# Side-chain substitutions in a minibinder against PhoU

The target is the phosphate-specific transport system accessory protein PhoU, from Myxococcota.

Target sequence: MASERESRHEDSLVRGAPLRRRIHRDFESELRTLNESLLSMAGRVEQMIGQAVRALFAKDANIAQAVREADRLVNAAEIRIDGLVLKILARRQPMGSDLRFLTRALKMVTDIERIGDLAVNLGKQAIDLAELSPHDATVHPAIERMAEVVRAMIGDALDAFVERDAEGAREVIERDDEVDELHDQVYEDVLAQMIAHPEMLPVGIRVQECAMYLERMGDHACNLAEQVVFLVHAKDIRHPPEPGA

Starting binder sequence: MERLLQLAADTRRGIRYGDEDAAFEAFEAGAELARDDPEAEATLREVLLPPDFDRLLRRWRASR

Backbone model:
Amino acid sequence: MASERESRHEDSLVRGAPLRRRIHRDFESELRTLNESLLSMAGRVEQMIGQAVRALFAKDANIAQAVREADRLVNAAEIRIDGLVLKILARRQPMGSDLRFLTRALKMVTDIERIGDLAVNLGKQAIDLAELSPHDATVHPAIERMAEVVRAMIGDALDAFVERDAEGAREVIERDDEVDELHDQVYEDVLAQMIAHPEMLPVGIRVQECAMYLERMGDHACNLAEQVVFLVHAKDIRHPPEPGA
Amino acid sequence: MERLLQLAADTRRGIRYGDEDAAFEAFEAGAELARDDPEAEATLREVLLPPDFDRLLRRWRASR
Repeated sequence: MASERESRHEDSLVRGAPLRRRIHRDFESELRTLNESLLSMAGRVEQMIGQAVRALFAKDANIAQAVREADRLVNAAEIRIDGLVLKILARRQPMGSDLRFLTRALKMVTDIERIGDLAVNLGKQAIDLAELSPHDATVHPAIERMAEVVRAMIGDALDAFVERDAEGAREVIERDDEVDELHDQVYEDVLAQMIAHPEMLPVGIRVQECAMYLERMGDHACNLAEQVVFLVHAKDIRHPPEPGA
Repeated sequence: MERLLQLAADTRRGIRYGDEDAAFEAFEAGAELARDDPEAEATLREVLLPPDFDRLLRRWRASR
């Protein structure tokens, strides 16, 4: 009953797209598609982090499975974006800020994909925690705050990249200090709990691993924001870097 | 098209920070731009993603 809908849609979609060279595509259109894809990829990762945290607090394996399925879309987006950037580079031979934008985009998709992998790992901890202590496994409240900060860092970094906003990107980099502080808070609080209550060791270790995954996501989000700073300031950095550090 | 991407990004920012009214205001502006433009609608759907897009679209339809 009602199975004919699929046939009609398949035919129209497969035959409707002419070759890129024949459809009036230009460099601006290709950059627009790239920006759309980058924002979409970042949005998927933001949603995955939120879902993973909900799975942790709800102890819900179905939500954790949805995170794993979403990661396949992130991986596919990485492949698609890599392909698009390489084609633009080969066909257009862009220079200056356009070249920098394209080469930074390649680096950014790698970091976004790694954040997706970390979100899957975070969701897996939800499953493990549900098996260990389904009623009383209180996830440390700093975990939720870390996730909020990391999600904002990722989204704001990608918005800054598309808008070429170095100041917005610097604000993202500054927020990593909050993620690091929250990570340390979770580590110390959970360690104290495990020392006082050794039976909590299996739960405590997993809560510490959740904080570790989120801290690593913060590191990757900083890498994203650093690409924006490089993109904007490379045209103004004609002098050697300052020696030292 | 650049204005549409900005509105989509603003929508996501509102969602990101838990400000559903700000998200809806940006979505509403984007939806008006996309009213007769299937490519613009595809951009909103691609950037916002189905759960958030469908929720905001339902609210927009109810507000008309």

All structures and binding outcomes described here came from computation, not experiment.

## 1. Mutant L49V

L49V was predicted to be a large regression from the starting design, the current lead. The binder's Leu49, in the loop after helix 3, had packed against target Gly43, Arg44 and Gln47. With valine, no reliable binding arrangement emerged. The shorter side chain may have been unable to reach across this patch.

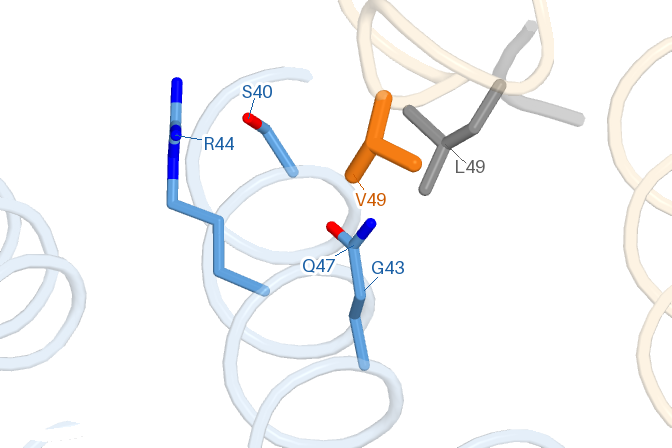
L49V beside target Ser40, Gly43, Arg44 and Gln47, with the old side chain gray, the new one orange and target residues blue. Each close-up shows one of several predicted models, with close polar atoms joined by dashes; the description keeps to bonds found in a majority of the models.

## 2. Mutant L49R

With L49R applied, expected binding was greatly reduced. Leucine's packing gave way to a complex that could not be modelled with confidence. Arginine had ample length, but it probably fitted the space poorly and may have brought positive charge too near target Arg44.

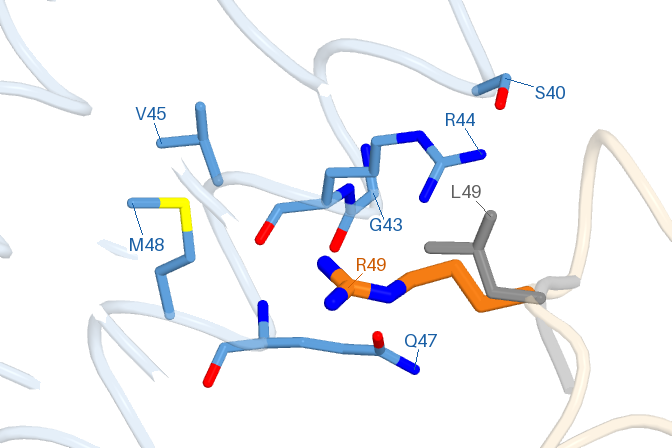
L49R laid onto the earlier design's pose, with target Ser40, Gly43, Arg44 and Gln47 among the residues drawn.

## 3. Mutant D52L

Versus the current lead, D52L was predicted to bind worse. Asp52, in binder helix 4, had formed a hydrogen bond with target Gln47, whereas leucine made no lasting contact. A hydrocarbon side chain cannot accept a hydrogen bond from the glutamine amide, which likely explained the loss.

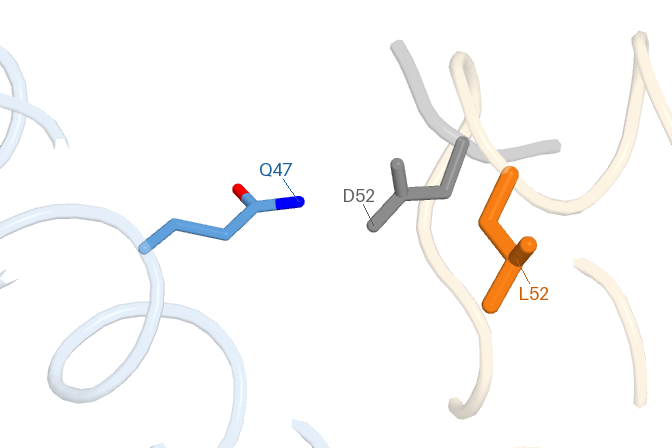
D52L beside target Gln47.

## 4. Mutant T43V

T43V gave a binder that was likely far looser than the current lead. Thr43, in binder helix 3, had both packed against and hydrogen-bonded to target Glu36; the mutant's placement was uncertain. Valine resembles threonine in shape but has a methyl in place of the hydroxyl, so the hydrogen bond appeared to be the important feature.

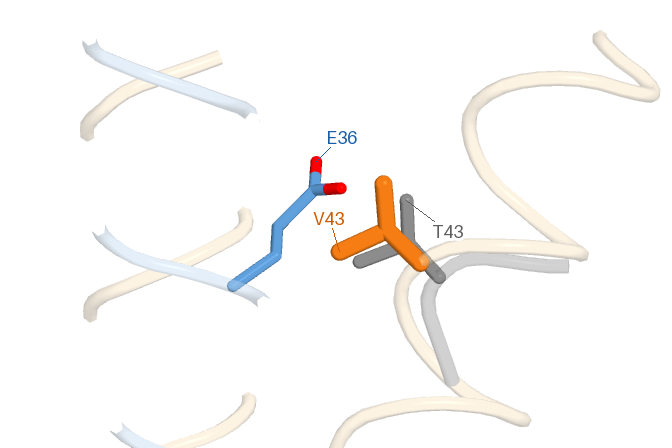
T43V beside target Glu36.

## 5. Mutant R16K

R16K marked a steep predicted decline from the current lead. Arg16, in binder helix 1, had formed salt bridges with target Glu46, Asp156 and Asp159 while lying against Arg151, Ala152 and Gly155. Lysine kept the charge but yielded no dependable complex. Its compact amine probably could not replace arginine's broad guanidinium group, which can engage several carboxylates at once.

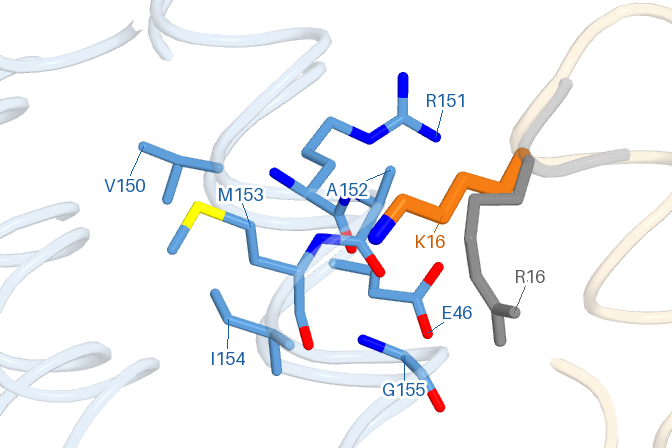
R16K laid onto the earlier design's pose, with target Glu46, Arg151, Ala152 and Gly155 among the residues drawn.

## 6. Mutant L49I

With L49I in place, modelled binding fell sharply. Although isoleucine matches leucine in size and hydrophobicity, the fit against target Gly43, Arg44 and Gln47 gave way to an uncertain placement. Together with valine and arginine, this suggested that the site depended on leucine's particular shape, which branches farther from the backbone than isoleucine or valine.

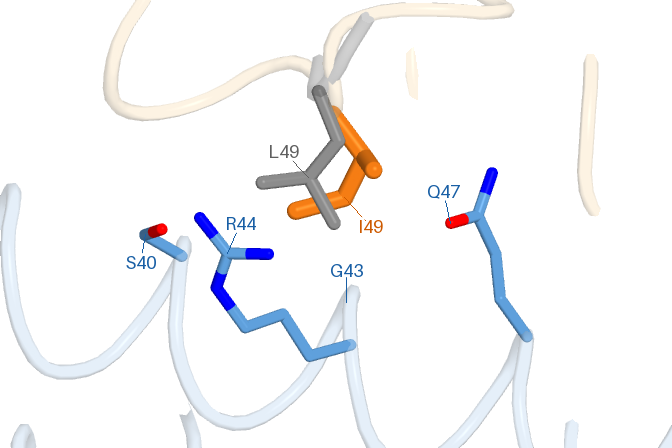
L49I beside target Ser40, Gly43, Arg44 and Gln47.

## 7. Mutant R16A

Against the current lead, R16A was expected to bind far worse. Alanine removed both the charge and the reach with which the binder's Arg16 had engaged the target's acidic cluster, and no convincing complex remained. As with lysine, the result pointed to a need for arginine itself.

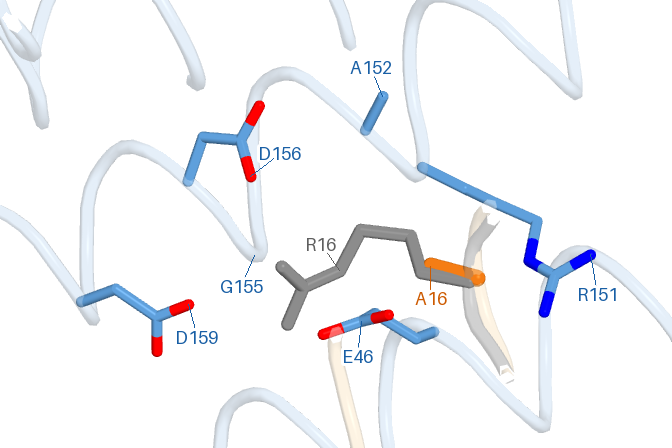
R16A laid onto the earlier design's pose, with target Glu46, Arg151, Ala152, Gly155, Asp156 and Asp159.

## 8. Mutant M1V

M1V produced a binder predicted to be tighter than the current lead. The binder's N-terminal Met1 had rested against target Arg32, which valine only grazed. Meanwhile, binder Arg13 exchanged its salt bridge to target Asp156 for bridges to Asp159 and Glu163. That rearrangement may have supplied the benefit, since the contact at position 1 did not explain it. M1V was carried forward.

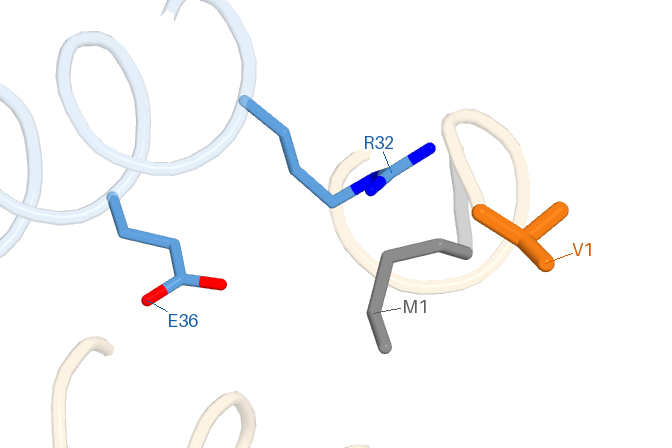
M1V beside target Arg32 and Glu36.

## 9. Mutant A9M

A9M was, by prediction, a major step back from the current lead. Ala9, in binder helix 1, had only brushed target Asp159. With methionine, the binder found no well-defined position on the target. The long side chain may have needed more room than the gap allowed.

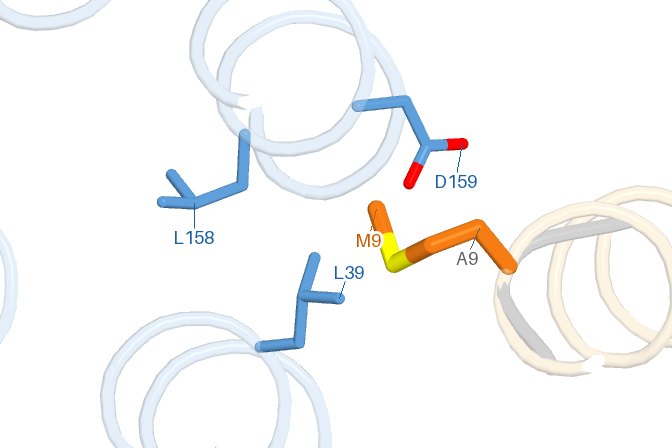
A9M laid onto the earlier design's pose, with target Leu39, Leu158 and Asp159.

## 10. Mutant L4R

With L4R added, predicted binding was enhanced. Leu4, in binder helix 1, had made no persistent target contact. Arginine packed against target Arg32, despite their like charges, and the binder shifted. Its Glu2 gained packing and a salt bridge with Arg32, and its Arg12 packed against target Leu39.

In exchange, binder Glu46 lost a hydrogen bond to target Ser40, and binder Leu49 left target Gly43. The new contacts apparently outweighed these losses, with Glu2 perhaps offsetting the repulsion between the arginines. L4R joined M1V in the current lead.

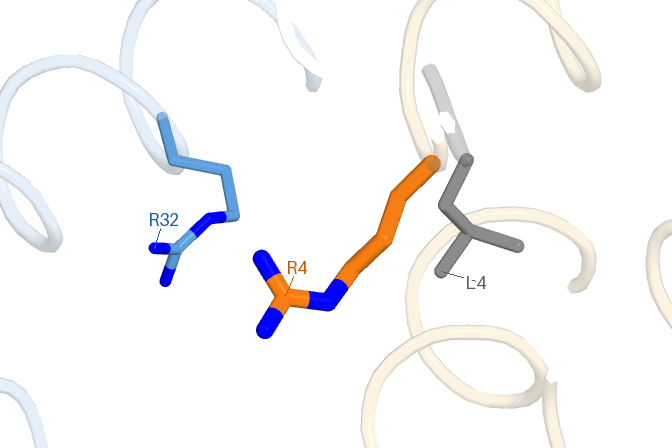
L4R beside target Arg32, with the old binder laid onto the new pose.

## 11. Mutant Y17E

Compared with the current lead, Y17E was computed to bind much worse. Tyr17, in binder helix 1, had packed against target Ala152 and Asp156 and hydrogen-bonded to Asp156 and Arg175. The mutant had no trustworthy docked structure. Glutamate lacked the ring and the hydroxyl donor, and may also have been repelled by Asp156.

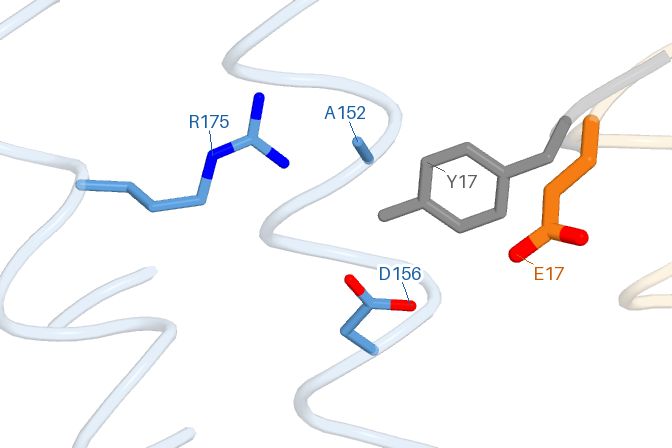
Y17E beside target Ala152, Asp156 and Arg175.

## 12. Mutant L44H

L44H left the binder likely much looser than the current lead. Leu44, in binder helix 3, had lightly touched target Leu13, while histidine held no stable contact. Binder Phe27 also lost its packing on Leu13, and binder Arg12 lost hydrogen bonds to the backbone of target Leu39 and Gly155. These wider losses suggested that a polar ring disturbed the packing that positioned the binder's helices.

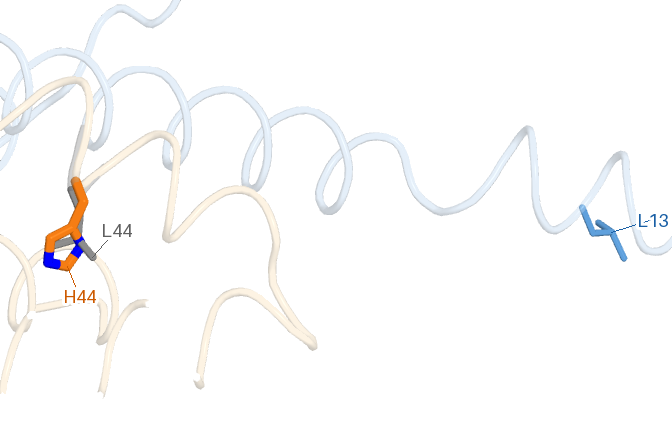
L44H beside target Leu13.

## 13. Mutant E39L

E39L represented a predicted regression from the current lead. Glu39, in binder helix 3, had formed a salt bridge with target Arg32, which leucine scarcely reached. Binder Phe27 and Ala31 also lost contact with target Leu13, as did binder Glu41 with target Ser12. Removing a negative charge may have been costly where binder Arg4 already lay close to Arg32.

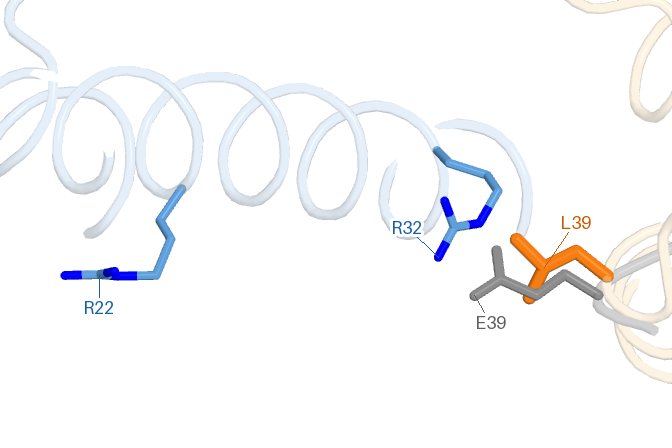
E39L with target Arg22 and Arg32.

## 14. Mutant Y17R

With Y17R introduced, expected binding dropped greatly. Arginine retained none of tyrosine's contacts with target Ala152, Asp156 and Arg175. Binder Arg12 also lost its hydrogen bond to the backbone of target Gly155, and binder Arg16 its salt bridge to target Glu46. Since both charges had fared badly, the site seemed to prefer a neutral ring whose hydroxyl could both donate and accept hydrogen bonds.

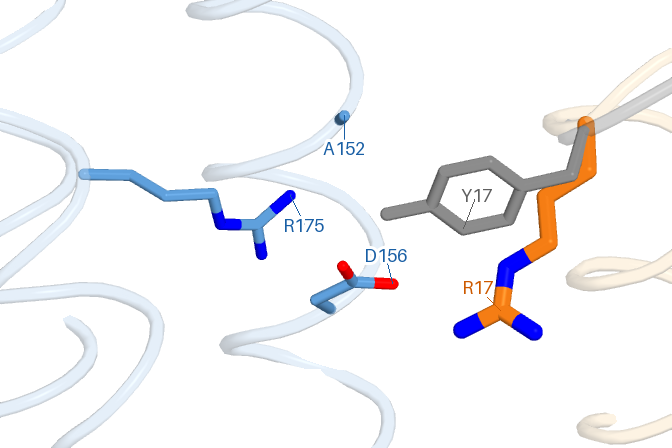
Y17R beside target Ala152, Asp156 and Arg175.

## 15. Mutant A9V

Versus the current lead, A9V was predicted to bind better. The binder's Ala9 by then packed against target Asp159; valine kept that contact and extended it to Glu163, although binder Arg12 lost its hydrogen bond to the backbone of target Leu39. Valine probably filled a shallow space that methionine, tested in an earlier lead, had overfilled. A9V was carried forward.

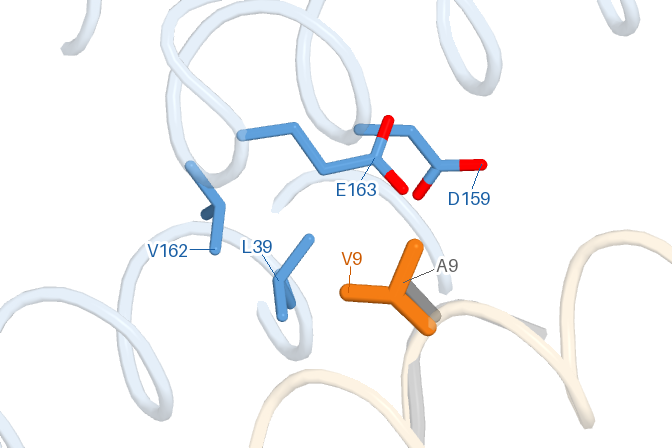
A9V beside target Leu39, Asp159, Val162 and Glu163.

## What the predictions favored against PhoU

The best design combined M1V, L4R and A9V. It was predicted to bind far better than the starting design, with a confidently modelled interface.

Final binder sequence: VERRLQLAVDTRRGIRYGDEDAAFEAFEAGAELARDDPEAEATLREVLLPPDFDRLLRRWRASR

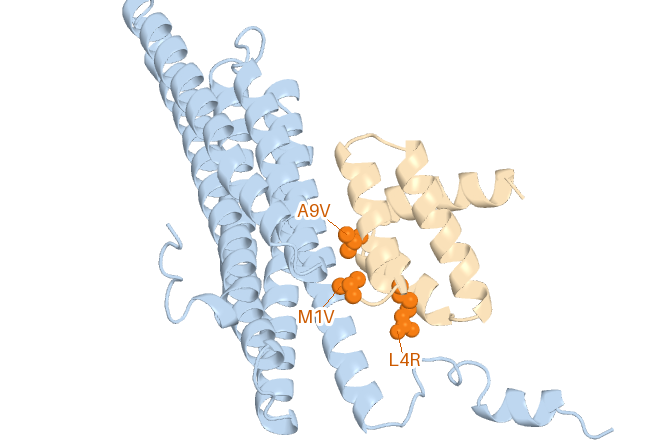
The final complex, with the target pale blue, the binder pale orange and side chains that differ from the start as orange spheres.

The predictions favored a binder whose helix 1 presented Arg12, Arg13 and Arg16 to the acidic patch of target Glu46, Asp156, Asp159 and Glu163. Even lysine was a poor replacement at position 16. Position 17 called for tyrosine, bridging target Asp156 and Arg175, and position 9 for a compact hydrophobic side chain, with valine preferred. Near the N-terminus, Val1 rested against target Val162, while Glu2 and Arg4 together engaged target Arg32.

Farther along the binder, the predictions favored an acid at position 39, threonine's hydroxyl at 43 for target Glu36, leucine at 44 and 49, and aspartate at 52. The changes to avoid were hydrocarbons in place of these polar partners, a charge at 17, a long side chain at 9, a polar ring at 44, and even close relatives of leucine at 49.